The target is a DUF1572 domain-containing protein from the Bacteroidota/Chlorobiota group.

Target sequence: MNLATFFERGLDKLKEEINLFNNEEDIWKIKEGIYNSAGNLTMHLLGNLNHFIGKTLGNTDYVRKRDEEFSVKNIPREKLISDINSLKEVIKNTLPHSSEEDLQKEFPVKIQEQTFTTQNMLIYLLAHFNYHLGQVNYLRRML

Starting nanobody, numbered sequentially along the chain: QVQLQESGGGLVQPGGSLRLSCAASGTSFSGFAVGWYRQAPGKERELVASIIIFFLINYAESVEGRFTISRDNVKNTLYLQMNSLKPEDTAMYYCRDGESDSWGQGTQVTVSS

Predicted complex (target, then binder):
């Protein structure tokens, strides 16, 4: 089992959630007490992983604009799905079959002035992804 | 753009307590990285406490056991409970959203007899 497989499976579940919205506009709706739509959470997860896996580990040319992740509206469902598929390819091309040596190397950037191993950083990214995937699932089911 | 506003600072005697708050507006606090920093006169700004991925908490060694960071996602607010305060805790305290690299304006904590 490698870490790339966990991210790919998570992205498949995110696609499944986006496709399960009966009304496309509901992807961008919120309920009282909820700050972020499923669409904005999807944009956020795409930005987070394209940045920390794609750009940071994989040297892609991705430029993250985090504020836009939470302010954009009404991106077509098919565009969201296409972007999820593109991120899956970035993950396949970036995350090696894990050698223990590669995973124990220092992650190239600090988070809150702290240094983490690449393994720990990937675990944190996966935990963060699944936290928001859960939010997407519940918001969809409430709408 | 997340906007951050700290409150709860003040003058307190050694051994006393304060609770700092940081209210976020504009959007939600980062789920990935949030924290409290401080800067004493003539010193560099230093990390005091952080929450990574909502639940991984880290403290500077100098405050461990005395300070508690927490967040309330319903109120979109980050907290720092500071107990057993010492004169060396005197500093301007800042909250930070580490994903957007956003900072509050700070709240002064002064521990003096």
């Amino acid at each position: 089992m490698n870490l790339a497989t966990f991210f790919e499976r998570g992205l498949d579940k995110l696609k499944e959630e986006i496709n399960l919205f009966n009304n496309e506009e509901d992807i961008w709706k919120i309920k009282e007490g909820i700050y972020n739509s499923a669409g904005n959470l999807t944009m956020h997860l795409l930005g987070n992983l394209n940045h920390f896996i794609g750009k940071t580990l994989g040297n892609t040319d991705y430029v993250r604009k985090r504020d836009e992740e939470f302010s954009v509206k009404n991106i077509p469902r098919e565009k969201l799905i296409s972007d999820i598929n593109s991120l899956k390819e970035v993950i396949k091309n970036t995350l090696p079959h894990s050698s223990e040596e590669d995973l124990q190397k220092e992650f190239p950037v600090k988070i809150q002035e702290q240094t983490f191993t690449t393994q720990n950083m990937l675990i944190y990214l996966l935990a963060h992804f699944n936290y928001h995937l859960g939010q997407v699932n519940y918001l969809r089911r409430m709408l | 753009q997340v906007q951050l506003q700290e409150s709860g600072g003040g003058l307190v005697q050694p051994g006393g307590s304060l609770r700092l708050s940081c209210a976020a507006s504009g959007t939600s606090f980062s789920g990935f990285a949030v924290g409290w920093y401080r800067q004493a006169p003539g010193k560099e700004r230093e990390l005091v406490a952080s929450i990574i991925i909502f639940f991984l908490i880290n403290y500077a060694e100098s405050v461990e056991g005395r300070f508690t960071i927490s967040r309330d996602n319903v109120k979109n607010t980050l907290y720092l409970q500071m107990n057993s305060l010492k004169p060396e805790d005197t500093a301007m305290y800042y909250c930070r959203d580490g994903e957007s690299d956003s900072w509050g304006q700070g709240t002064q904590v002064t521990v003096s007899s």

All structures and outcomes here come from a structure prediction model, and none has been tested experimentally.

The first design combines I53V in CDR2 with E99D in CDR3 and comes out level with its parent, the starting nanobody. V53 still packs against the target's Y124. The shorter D99 loses a hydrogen bond to target N48 but keeps the salt bridges to R64 and R66, so in this pose either acid seems adequate. Neither substitution is kept.

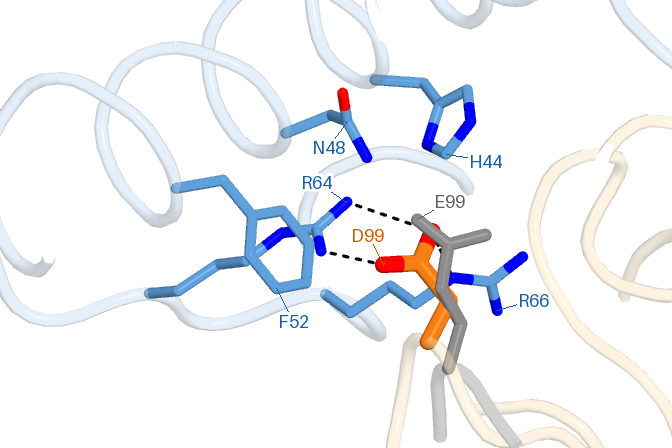
E99D near target H44, N48, F52, R64 and R66, with the old side chain gray, the new one orange and target residues blue. Here and below, any dashes link polar atoms that lie close in one sampled model; some don't hold up in repeat predictions, and the text doesn't count them.

With F54V in CDR2 and S100T in CDR3, predicted affinity is essentially unchanged. The pose shifts, and the smaller V54 keeps target Y131 but loses H132. T100 rests against target F70, whereas the serine only grazed R66. Gains and losses may cancel, and the parent stays.

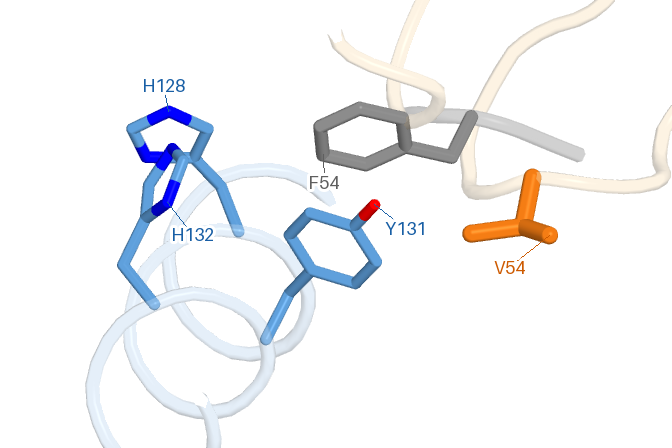
F54V beside target H128, Y131 and H132.

Pairing F32W in CDR1 with S100T gives a design that is inferior by the score. T100 again reaches target F70. The bulkier W32 keeps target L125 and H128 and adds Y124, but gives up F52, I111 and M121, while binder V34 loses its backbone hydrogen bond to target Q112. The larger ring may fit this pose poorly, though it is not tested alone here.

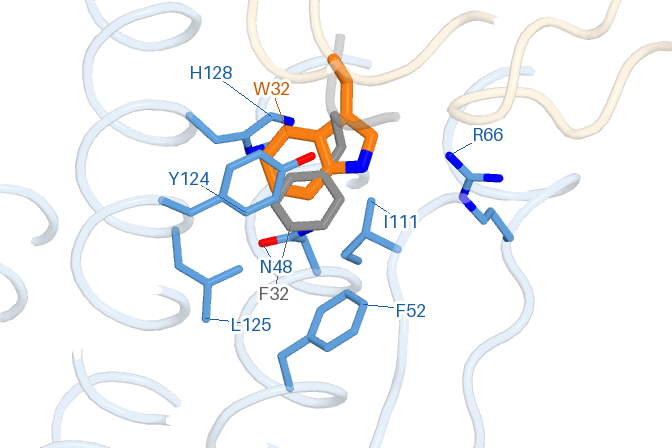
F32W among target N48, F52, R66, I111, Y124, L125 and H128.

S28I in CDR1, together with S100T, comes out ahead in the prediction. I28 cannot make the serine's hydrogen bond to target N36, but offers a nonpolar surface to Y35, and T100 meets F70. The pose shifts: binder F32 leaves target I111, M121 and L125 for Y131, and E99 now sits among the target's histidines. S100T brought no gain in its other pairings, which hints at a role for I28, but neither is isolated. This design becomes the parent.

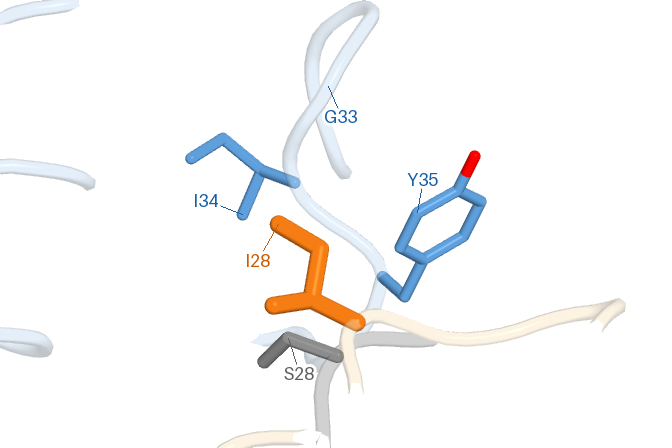
S28I near target G33, I34 and Y35, with the old binder overlaid on the new pose.

Substituting I28N and F54G puts the design far behind in the prediction. The model cannot place it reliably, so there are no new contacts to read. In the parent, I28 lies against target Y35 and F54 against Y131. Removing both nonpolar contacts at once is a plausible cause.

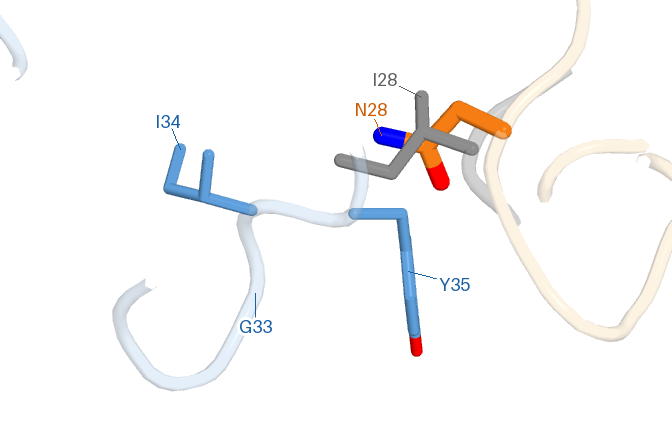
I28N near target G33, I34 and Y35, with the variant overlaid on the parent's pose.

For E99H alone, predicted affinity is much lower. The parent's glutamate hydrogen-bonds to target H44, H128 and H132, and the variant has no dependable pose. A carboxylate is a good acceptor for histidine donors, and a neutral or positive imidazole probably cannot take its place.

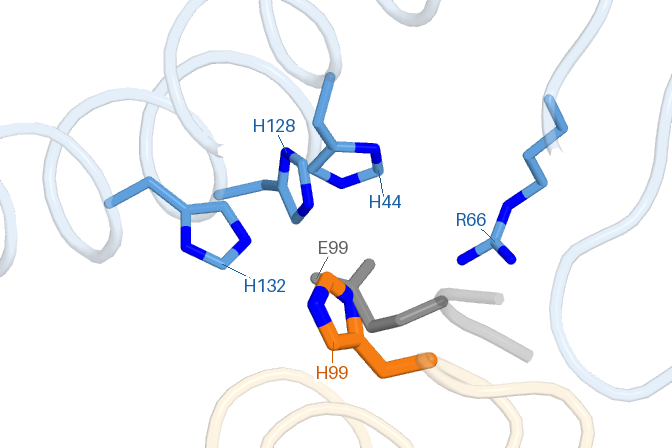
E99H with target H44, R66, H128 and H132.

A33D, in CDR1, is superior to the parent by the score. Like the alanine, D33 packs against target Q112 and bonds to it through the backbone, but it also hydrogen-bonds to target Y124. Binder I52 gains contact with target F116. An acceptor within reach of the tyrosine hydroxyl may explain the gain, and this design is the new parent.

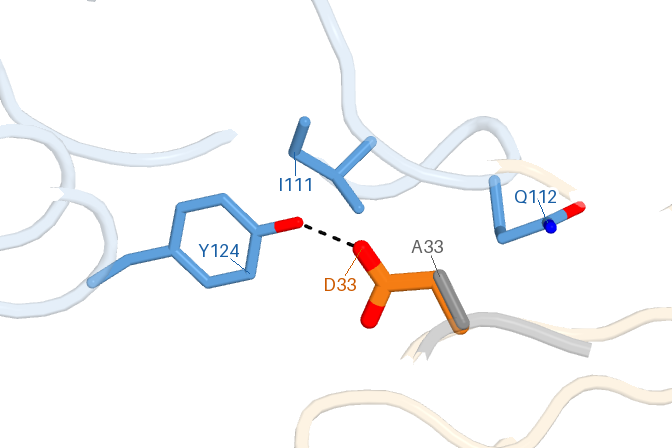
A33D beside target I111, Q112 and Y124.

The design with G35D in CDR1 and D101Q in CDR3 falls far behind in the prediction. D35 forms a hydrogen bond to target Q112, which the glycine hardly reached, but the bonds from binder D33's backbone and Y37 to that glutamine disappear. Q101 still lies against target R66, now without a complementary charge. Either crowding at Q112 or the lost charge could be responsible.

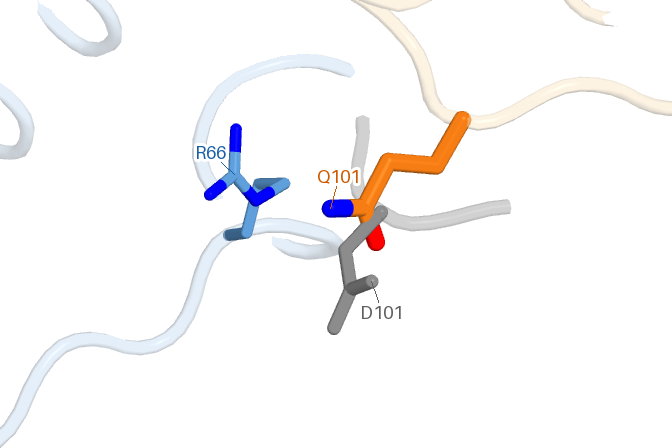
D101Q next to target R66.

F32W, tried alone on this parent, makes no real difference to predicted affinity. The tryptophan keeps the phenylalanine's packing on target Y124, H128 and Y131, adds A127, and hydrogen-bonds to Y124. This pose evidently has room for the larger ring, but extra contacts need not bring a gain, and the substitution is not kept.

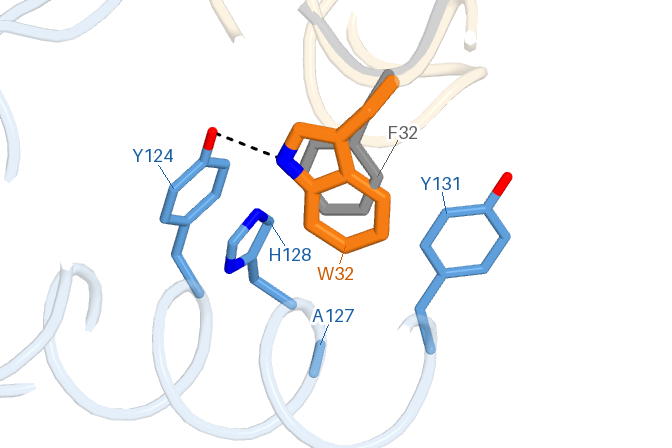
F32W against target Y124, A127, H128 and Y131.

E99M is far inferior by the score. Methionine packs against target H128 and H132 but makes none of the glutamate's hydrogen bonds, and binder R96 loses its bond to target Q112. Together with E99H, this suggests that filling the space is not enough and that the site favors a carboxylate.

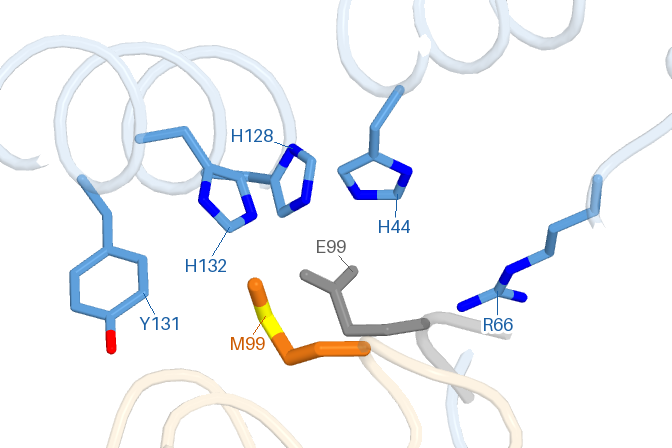
E99M among target H44, R66, H128, Y131 and H132.

With G98F in CDR3, predicted affinity is far lower. The backbone bond to target R66 survives, and the new ring packs against I111 and Q112. However, Q112 loses its bonds to binder Y37 and the D33 backbone, gaining one to the V34 backbone instead. As with D35, added bulk appears to disturb the arrangement around this glutamine.

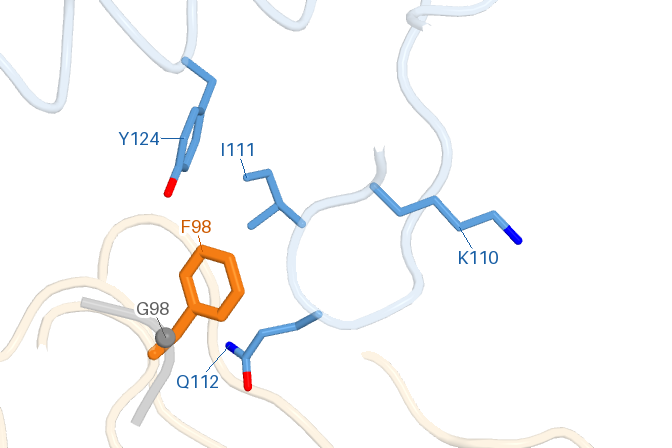
G98F near target K110, I111, Q112 and Y124.

D33G and V34T, neighbors in CDR1, together come out far behind in the prediction. No trustworthy pose emerges. Glycine removes the side chain that engaged target Q112 and Y124, and may loosen the loop. V34 only brushed Q112, so a polar threonine there might act through the nanobody's own fold. The two effects cannot be separated.

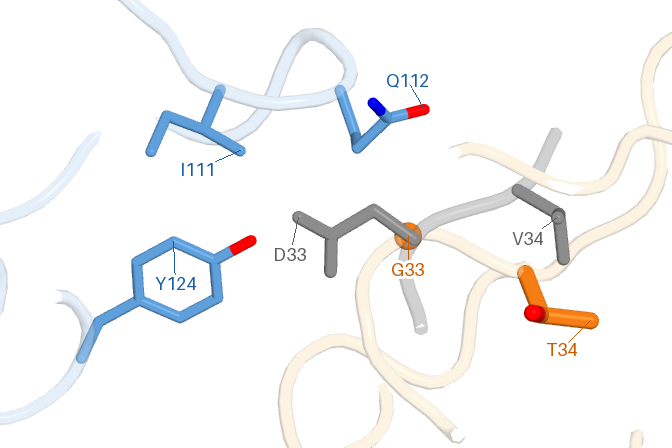
D33G and V34T near target I111, Q112 and Y124.

Combining F32W with I53L leaves the design about even with the parent by the score. W32 makes the same contacts as when tried alone, and L53 packs on target Y124 as isoleucine did. Binder D33 loses its hydrogen bond to Y124 at no evident cost, perhaps because W32 supplies one. The parent is retained.

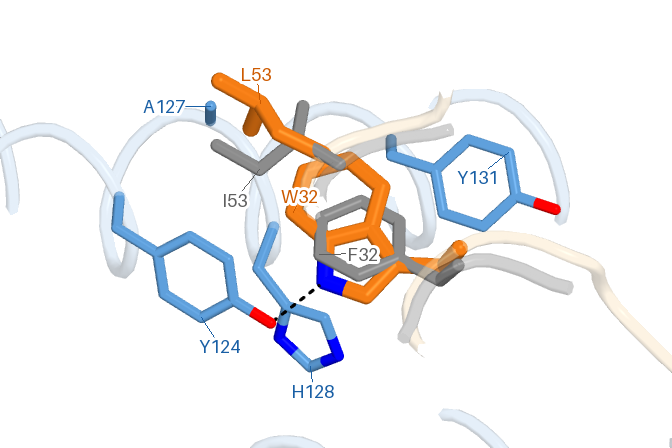
F32W and I53L with target Y124, A127, H128 and Y131.

Predicted affinity is much lower for I52M in CDR2. The isoleucine nestles among target I111, Q112, Q114, F116 and Y124, and methionine keeps all but Q112. Binder F32 and D33 also lose hold of target Y124, and F54 slips from Y131 to A127. A compact, branched side chain seems to seat this region better than a long, flexible one.

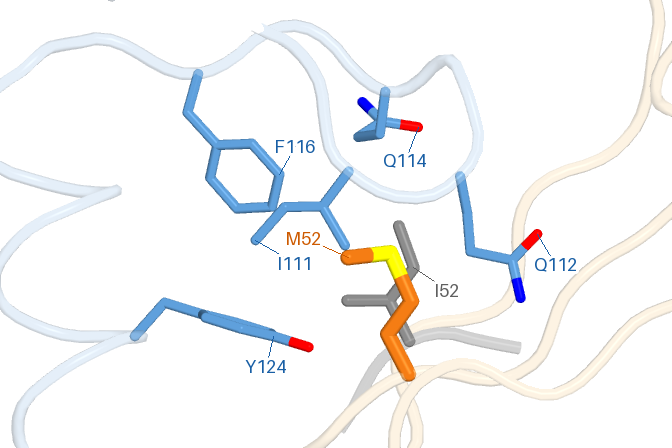
I52M among target I111, Q112, Q114, F116 and Y124.

S50H with N58V, both in CDR2, proves far inferior by the score. The larger H50 adds a hydrogen bond to target Q112, but once again binder Y37 and the D33 backbone lose theirs. V58 touches target Q114 as asparagine did, though its side chain cannot hydrogen-bond. Crowding at Q112 fits the earlier pattern, but the valine may contribute.

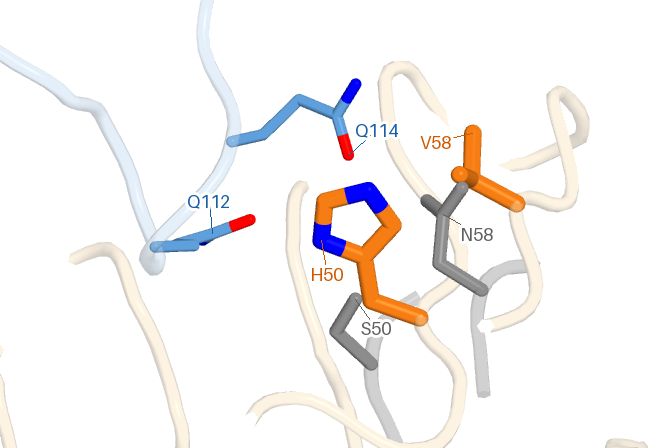
S50H and N58V beside target Q112 and Q114.

The pair I53L and F54G comes out behind in the prediction. L53 maintains the packing on target Y124, while G54 has no lasting contact to replace phenylalanine's with Y131. Since leucine at 53 was tolerated earlier, the missing side chain at 54 is the likelier cause.

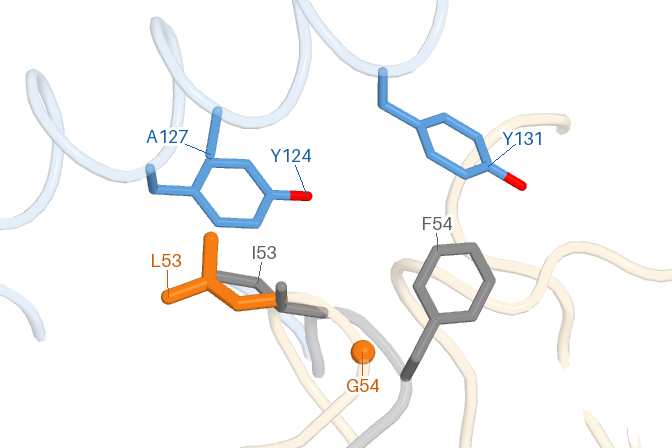
I53L and F54G near target Y124, A127 and Y131.

With S30L and F32W in CDR1, predicted affinity is higher. W32 again packs against target Y124, A127, H128 and Y131 and hydrogen-bonds to Y124. F32W alone was neutral on this parent, so S30L makes the difference, at least alongside tryptophan. Its own contacts do not explain why: S30 just grazed target Y131, and L30 makes no consistent contact. Leucine may instead reshape the loop, since binder T27 gains a backbone bond to target N36 and F29 now packs on Y35. Both substitutions are kept.

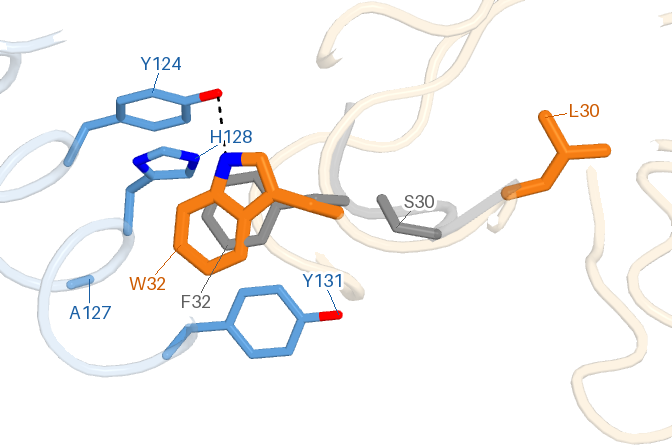
F32W and S30L with target Y124, A127, H128 and Y131.

That design is the best overall. It carries S28I, S30L, F32W, A33D and S100T, has a confidently modelled interface, and comes out far ahead of the starting nanobody in the prediction.

Final sequence: QVQLQESGGGLVQPGGSLRLSCAASGTIFLGWDVGWYRQAPGKERELVASIIIFFLINYAESVEGRFTISRDNVKNTLYLQMNSLKPEDTAMYYCRDGETDSWGQGTQVTVSS

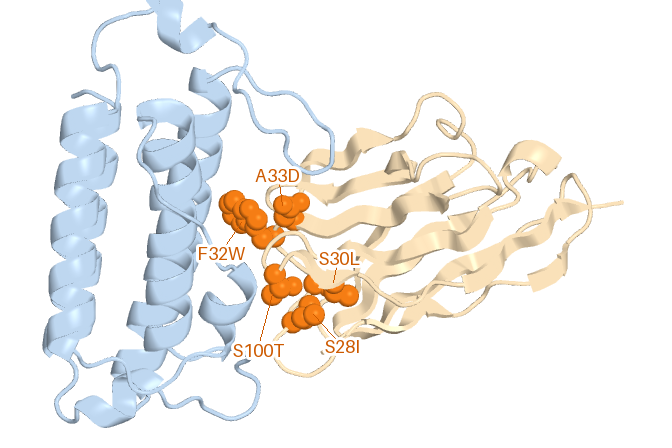
The final complex, with the target pale blue, the binder pale orange and the side chains that differ from the start as orange spheres.

The predictions favor a binder that meets the target's helices with glutamate at 99, bonded to H44, H128 and H132, and an aromatic ring at 32, against Y124, H128 and Y131. Position 54 appears to need a nonpolar side chain for target Y131, while 53 tolerates isoleucine, valine or leucine. At the target's loop from I111 to F116, they favor aspartate at binder position 33 and a branched isoleucine at 52, with D33, Y37 and R96 hydrogen-bonding to target Q112. Around the edges, the best design sets CDR1, with nonpolar residues at 28 and 30, beside target Y35 and N36, and places T100 on target F70 and D101 on R66.

The predictions disfavor replacing the acid at 99, methionine at 52, and designs with glycine at 33 or 54. They also disfavor designs with larger side chains at 35, 50 or 98, each of which gains contact with target Q112 while losing hydrogen bonds already made to it.